The binder covers a mixed surface of an Mth938-like domain-containing protein from Alphaproteobacteria, where strands, helices and loops bring nonpolar and charged side chains close together.

Target sequence: MSLDITPLVSDGRLMISSYGDGRFTVNDRKVEGSILLYENRVEPWTATEASEITLDSIQPLLNVAENYDILIIGYGELSKMPPKDIRLAAKEKGLVLEWMNSGAAARTFTVLQTEDRRTLAAIIAV

The binder is a nanobody of 113 residues, numbered sequentially along its chain rather than by an antibody scheme.

Starting sequence: QVQLQESGGGLVQPGGSLRLSCAASGTTIRIIVMGWYRQAPGKERELVASIDDRGNTNYAESVEGRFTISRDNVKNTLYLQMNSLKPEDTAMYYCRDFTHQSWGQGTQVTVSS

In silico complex, binder last:
């Protein structure tokens, strides 16, 4: 699969139909690596493991937070707690932070999209 | 509409055990992500444990090895088995549906001699 350097923009809601082997399928397009999902876009995310989840890495999501209610972070396979600065930043922006493994994050994001919930996501590829 | 009702809290001595239950209605817990949070007086709610729709679990470092999250898909009930309880585990414990962002009303756990 070739990586599309232009963000995927959809006429409808973003939906994750599959994940695994280091990639996702979003609206029938395969995307390699970790992803950010916002404003009907899919963009590459720099984090490849939970320790790389930083406030700076999710800044594009925080910049548009006023139009959203929920922030899902998929931390890969194993993690214990969300970083304090991320928890506080989400709270300041009025976002409900949901912190879960990446598989659960992909499935939860899609459920919330089918329910028309205003949801941001950052998901590490697994 | 998702409704979550916790039970099983109470007063227990240090080293004791409790099992919390969370009965869910308005959703099928088999297909959602759920978990337990707790809130001690004067502190924010903190994640204790979570379980996803595939059975994968995650635990706060402070409870790992002592607490076990599980669910019964037939009874549509989430559980938290709490062993080797410490005074610092004293808190209101809340069941949460992560998928739909629903909270229960909470059940009090008090660990004191």
């Amino acid at each position: 699969m070739s990586l599309d350097i232009t963000p995927l923009v959809s006429d409808g809601r973003l939906m994750i139909s599959s994940y695994g082997d280091g990639r996702f399928t979003v609206n029938d397009r395969k995307v390699e690596g970790s992803i950010l999902l916002y404003e009907n876009r899919v963009e590459p995310w720099t984090a490849t493991e939970a320790s790389e989840i930083t406030l700076d890495s999710i800044q594009p999501l925080l910049n548009v937070a006023e139009n959203y209610d929920i922030l899902i972070i998929g931390y890969g396979e194993l993690s214990k707690m969300p970083p304090k600065d991320i928890r506080l930043a989400a709270k300041e922006k009025g976002l409900v932070l949901e912190w879960m493994n990446s598989g659960a994050a992909a499935r939860t994001f899609t459920v919330l999209q089918t329910e028309d919930r205003r949801t941001l996501a950052a998901i590490i590829a697994v | 509409q998702v409704q979550l009702q916790e039970s099983g809290g109470g007063l227990v001595q240090p080293g004791g055990s409790l099992r919390l239950s969370c009965a869910a209605s308005g959703t099928t817990i088999r297909i959602i992500v759920m978990g337990w949070y707790r809130q001690a007086p004067g502190k924010e709610r903190e994640l204790v444990a979570s379980i996803d729709d595939r059975g994968n679990t995650n635990y706060a470092e402070s409870v790992e090895g002592r607490f076990t999250i599980s669910r019964d898909n037939v009874k549509n009930t989430l559980y938290l088995q709490m062993n080797s309880l410490k005074p610092e585990d004293t808190a209101m414990y809340y069941c949460r549906d992560f998928t739909h962002q629903s909270w229960g009303q909470g059940t009090q756990v008090t660990v004191s001699s």

All structures and outcomes here are computed, and none is confirmed by experiment. Each design is made from the incumbent, the best design so far, and compared with it.

## Design 1: N58F

In the binder's CDR2, Asn58 hydrogen-bonds to the backbone of target Ser79. Against the starting design, N58F lowers predicted affinity. No reliable pose emerges, perhaps because a rigid aromatic ring fits poorly beside this target loop.

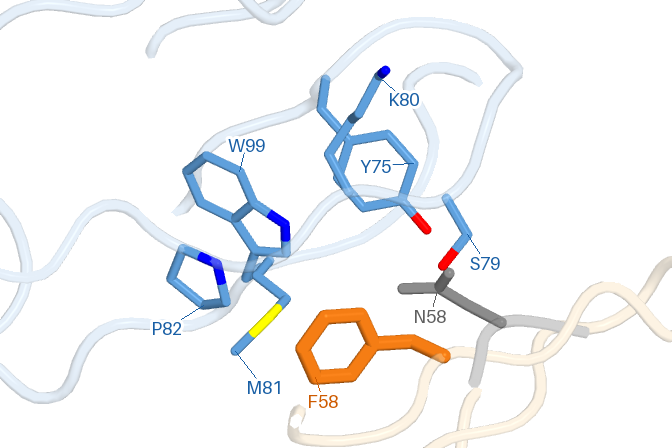
N58F near target Ser79, Lys80 and Met81, with the old side chain gray, the new one orange and target residues blue. These views use one predicted model apiece and draw its polar contacts as dashes; the discussion ignores those that don't recur across predictions.

## Design 2: N56D

Binder Asn56, also in CDR2, makes no consistent contact with the target. Once N56D is introduced, the modelled interaction weakens. The pose becomes uncertain, and no lost contact explains why a carboxylate fares worse than the amide.

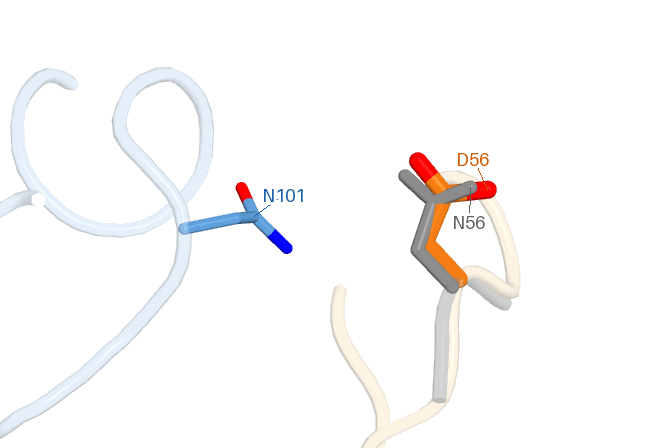
N56D near target Asn101.

## Design 3: N56S/F98E

The same Asn56 changes together with CDR3's Phe98, which rests against target Glu98 and Met100. Variant N56S/F98E gives a predicted loss of affinity. Its placement is unresolved. A carboxylate beside the target's glutamate would plausibly be repelled, but the serine may also contribute.

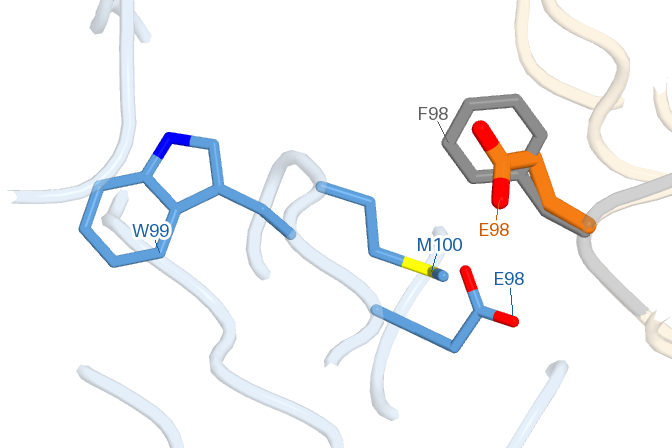
F98E laid onto the incumbent's pose, near target Glu98, Trp99 and Met100.

## Design 4: R30S/N58L

Arg30 in CDR1 has no stable partner, while Asn58 bonds to the backbone of target Ser79. The binder is modified through R30S/N58L, and its predicted affinity rises, making this the incumbent.

Ser30 likewise has no lasting contact, but Leu58 settles against target Lys80 and Met81. Framework Glu44 shifts its salt bridge from target Arg87 to Lys91, and binder Asp53 gains a hydrogen bond to target Asn101. Target Arg107 loses both its salt bridge with binder Asp52 and its like-charge approach to binder Arg54. Nonpolar packing by leucine is a plausible source of the gain, although neither change is tested alone.

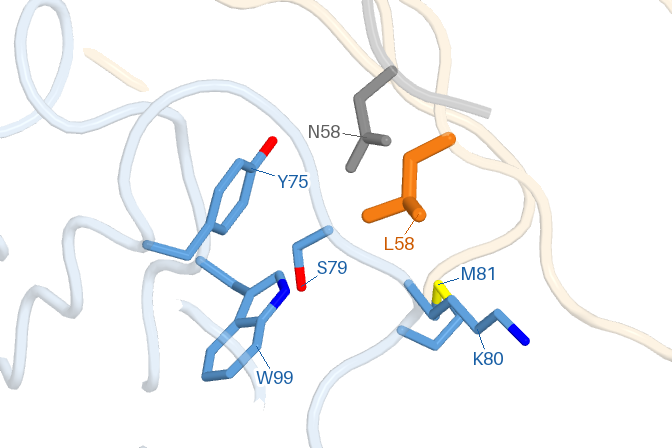
N58L near target Tyr75, Ser79, Lys80 and Met81.

## Design 5: V33P

Val33 in CDR1 only grazes target Met100 and Ala104. With V33P, predicted affinity stays about level, and the incumbent is kept. Pro33 sits more firmly on both residues, and binder Thr99 gains contact with target Thr108. Either small nonpolar side chain seems to serve, and the closer packing brings no clear advantage.

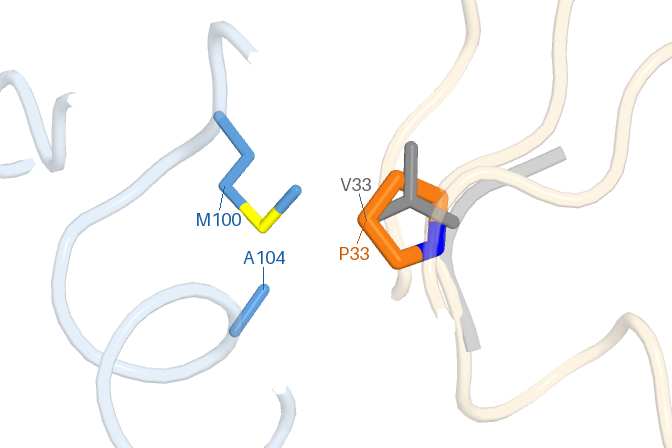
V33P near target Met100 and Ala104.

## Design 6: L58W

Binder Leu58 lies against target Lys80 and Met81. In this binder, L58W sharply reduces predicted binding. No dependable pose remains. Together with the phenylalanine result, this suggests that the site has room for a branched aliphatic group but not for a broad ring.

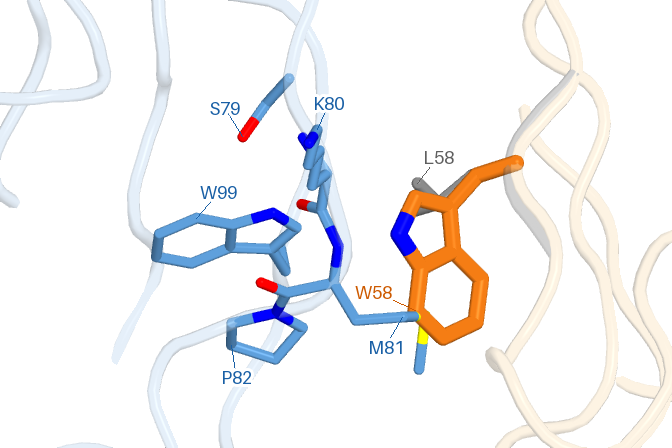
L58W laid onto the incumbent's pose, near target Ser79, Lys80 and Met81.

## Design 7: N56R/R96Y

In the incumbent, Asn56 touches target Leu78, and CDR3's Arg96 forms a salt bridge with target Glu98. Relative to that baseline, N56R/R96Y lowers predicted affinity. The complex has no well-defined arrangement. Tyrosine cannot supply the positive charge for the bridge, a likely cost, though the longer side chain at 56 could also matter.

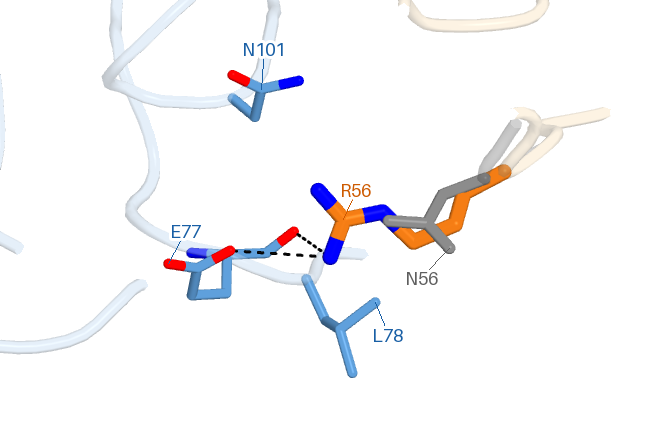
N56R near target Glu77, Leu78 and Asn101.

## Design 8: Q101M

Gln101 in CDR3 contacts target Ile70 and Glu98 and hydrogen-bonds to the latter. Once Q101M is introduced, the modelled interaction persists almost unaltered, so glutamine stays. Met101 gives up the hydrogen bond and nestles among target Ile70, Val96 and Leu112. Nonpolar contact apparently makes up for the lost polar one.

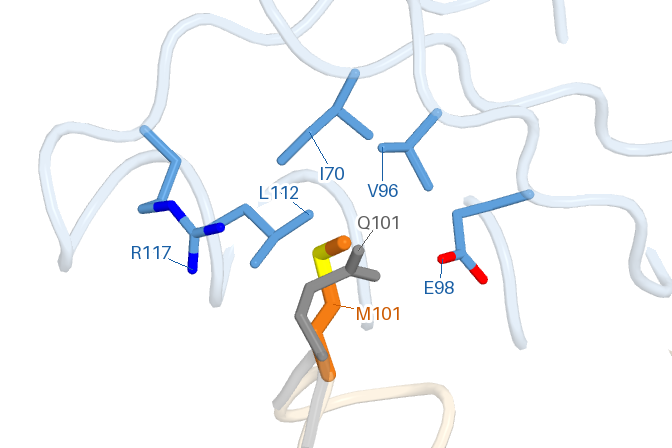
Q101M near target Ile70, Val96, Glu98 and Leu112.

## Design 9: D53F

Asp53 in CDR2 hydrogen-bonds to target Asn101 and pairs with target Arg107. Variant D53F brings a large predicted loss of affinity. The binder cannot be placed with confidence. Phenylalanine can form neither polar interaction, which probably matters, and it adds bulk as well.

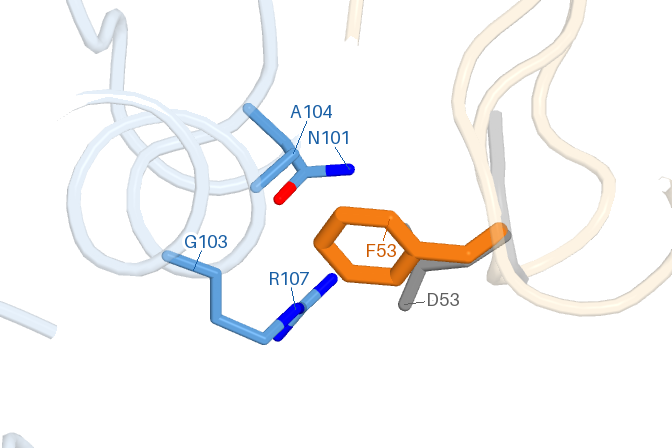
D53F laid onto the incumbent's pose, near target Asn101, Ala104 and Arg107.

## Design 10: Y59T

Tyr59 in CDR2 just brushes target Met81. When the binder is modified through Y59T, its predicted affinity rises, and this design becomes the incumbent. Thr59 touches Met81 as faintly as before, so contacts do not explain the gain. An indirect effect on the strand carrying binder Leu58 is possible.

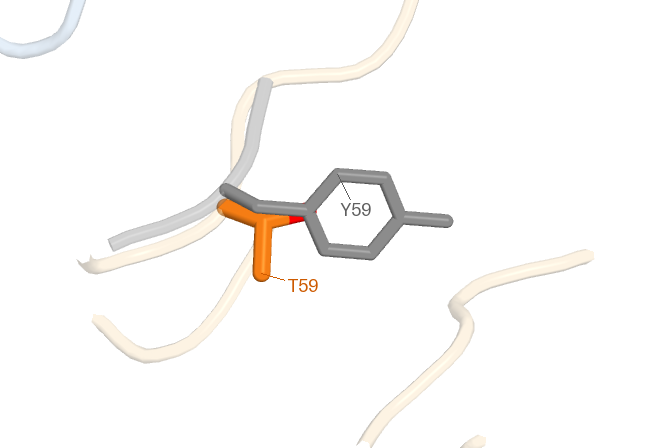
Y59T, with no target residue close enough to be drawn.

## Design 11: F98L/Q101E

Binder Phe98 lies on target Glu98 and Met100. Binder Gln101 now contacts target Ile70 and Leu112 while still bonding to Glu98. With F98L/Q101E, predicted affinity is greatly diminished. No credible pose is found. Glutamate at 101 would replace a hydrogen-bond donor with a charge that the target's Glu98 repels, but leucine's share in the loss is unknown.

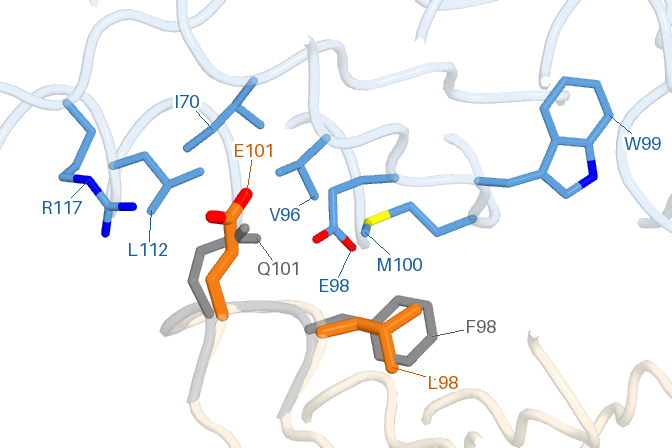
F98L/Q101E laid onto the incumbent's pose, near target Ile70, Glu98, Met100 and Leu112.

## Design 12: V33L/Q101R

Binder Val33 rests on target Met100, and binder Gln101 meets target Ile70, Leu112 and Glu98. In this binder, V33L/Q101R strongly reduces predicted binding. The pose is again uncertain. Leucine may crowd Met100, or arginine may sit badly between the nonpolar residues and target Arg117; the two effects cannot be separated.

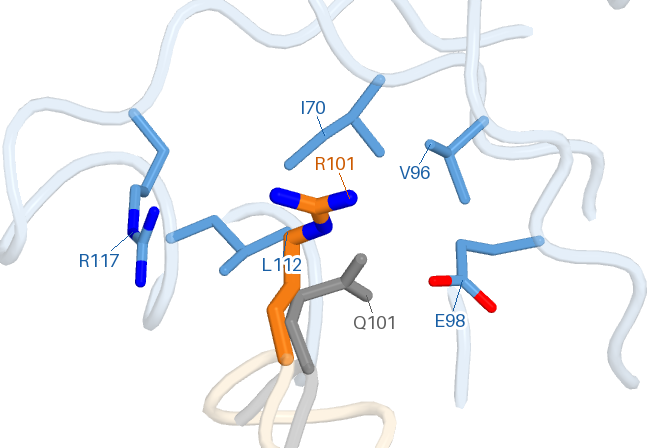
Q101R near target Ile70, Glu98, Leu112 and Arg117.

## Design 13: Q101K

Here binder Gln101 changes alone, at its site beside target Ile70, Leu112 and Glu98. Against the incumbent, Q101K lowers predicted affinity steeply. No trustworthy pose results, even though lysine might in principle pair with Glu98. Since methionine is tolerated, the likely problem is a charge in partly nonpolar surroundings close to target Arg117.

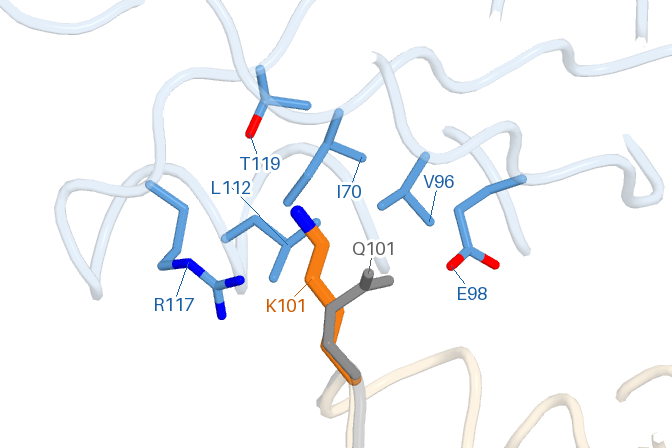
Q101K laid onto the incumbent's pose, near target Ile70, Glu98, Leu112 and Arg117.

## Design 14: R96K/F98E

Binder Arg96 forms its salt bridge with target Glu98, while binder Phe98 covers that glutamate and target Met100. Once R96K/F98E is introduced, the modelled interaction weakens greatly. The binder has no settled position. Lysine keeps the positive charge, so suspicion falls on the new acid, as in design 3, although lysine's shorter reach may also count.

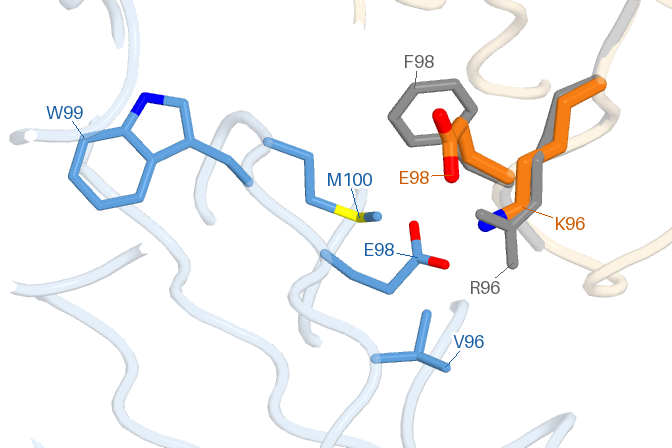
R96K/F98E laid onto the incumbent's pose, near target Val96, Glu98 and Met100.

## Design 15: L58K

Binder Leu58 is in contact with target Lys80 and Met81. Variant L58K produces a large predicted loss of affinity. Its pose is unreliable. Lysine would bring a positive charge near the target's own lysine and remove the branched nonpolar surface that seems to suit Met81.

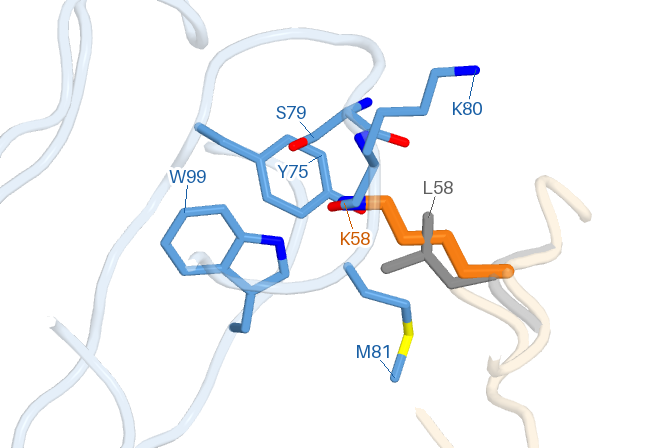
L58K laid onto the incumbent's pose, near target Tyr75, Lys80 and Met81.

## Design 16: D53A

Binder Asp53 links target Asn101 and Arg107 through a hydrogen bond and a salt bridge. The binder is modified through D53A, and its predicted affinity falls steeply. No convincing pose survives. Because small alanine fares as poorly as bulky phenylalanine, the missing carboxylate is a better explanation than crowding.

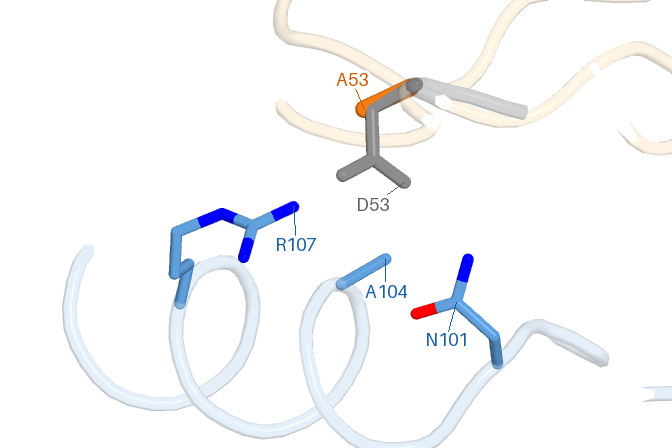
D53A laid onto the incumbent's pose, near target Asn101, Ala104 and Arg107.

## Design 17: F98M

The ring of binder Phe98 presses on target Glu98 and Met100. With F98M, predicted affinity is greatly improved, and the change is kept.

Met98 makes only light contact with target Glu98, Trp99, Met100 and Thr108. Meanwhile, binder Asp52 regains its salt bridge with target Arg107, and binder Arg54 lies against that arginine despite their like charges. Three binder contacts disappear: the hydrogen bond from Asp53 to target Asn101, the salt bridge from Arg54 to target Glu77, and the packing of Asn56 on target Leu78. A slimmer, flexible side chain may let the whole binder seat differently, but its own contacts do not account for so large a gain.

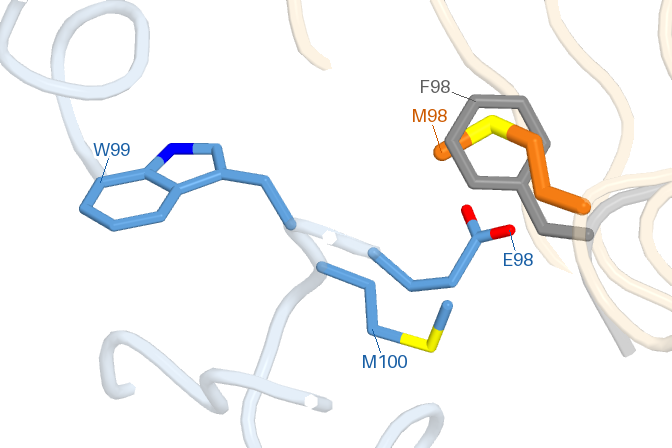
F98M near target Glu98, Trp99 and Met100.

## The final design

The best design overall carries R30S/N58L/Y59T/F98M. Its interface is modelled with confidence, and its predicted affinity is far above that of the start.

Final sequence: QVQLQESGGGLVQPGGSLRLSCAASGTTISIIVMGWYRQAPGKERELVASIDDRGNTLTAESVEGRFTISRDNVKNTLYLQMNSLKPEDTAMYYCRDMTHQSWGQGTQVTVSS

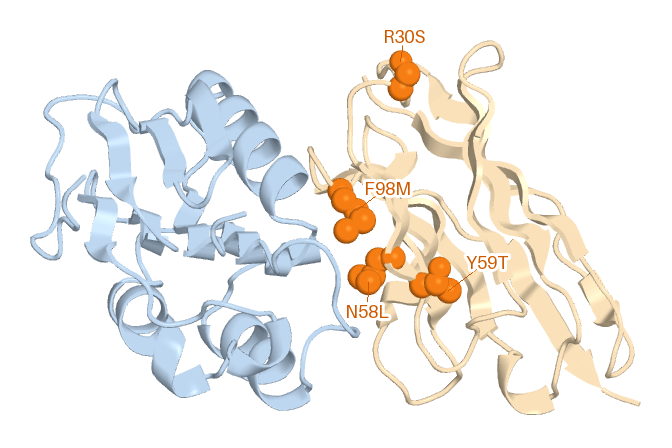
The final complex, with the target pale blue, the binder pale orange and the side chains that differ from the start as orange spheres.

## What this target wants

The predictions favor complementary charges around nonpolar packing. The clearest case is binder Asp53, which joins Asp52 in pairing with target Arg107. Binder Arg96 pairs with target Glu98, though it is never changed alone. The final model also has untested links from binder Glu44 to target Arg87 and Lys91, and from binder His100 to target Glu115.

At binder position 58, the predictions favor leucine, which finally rests on target Tyr75, Ser79 and Met81, with framework Leu47 and Ala60 also covering Met81. They prefer flexible methionine to phenylalanine at 98, and threonine to tyrosine at 59. Binder position 101 accepts neutral glutamine or methionine beside target Ile70, and position 33 accepts compact valine or proline against target Met100.

They disfavor removing the binder's carboxylate at 53, or placing an aromatic ring or lysine at 58, aspartate at 56, or lysine at 101. Glutamate at 98 and glutamate or arginine at 101 also look best avoided, although that evidence comes only from paired changes.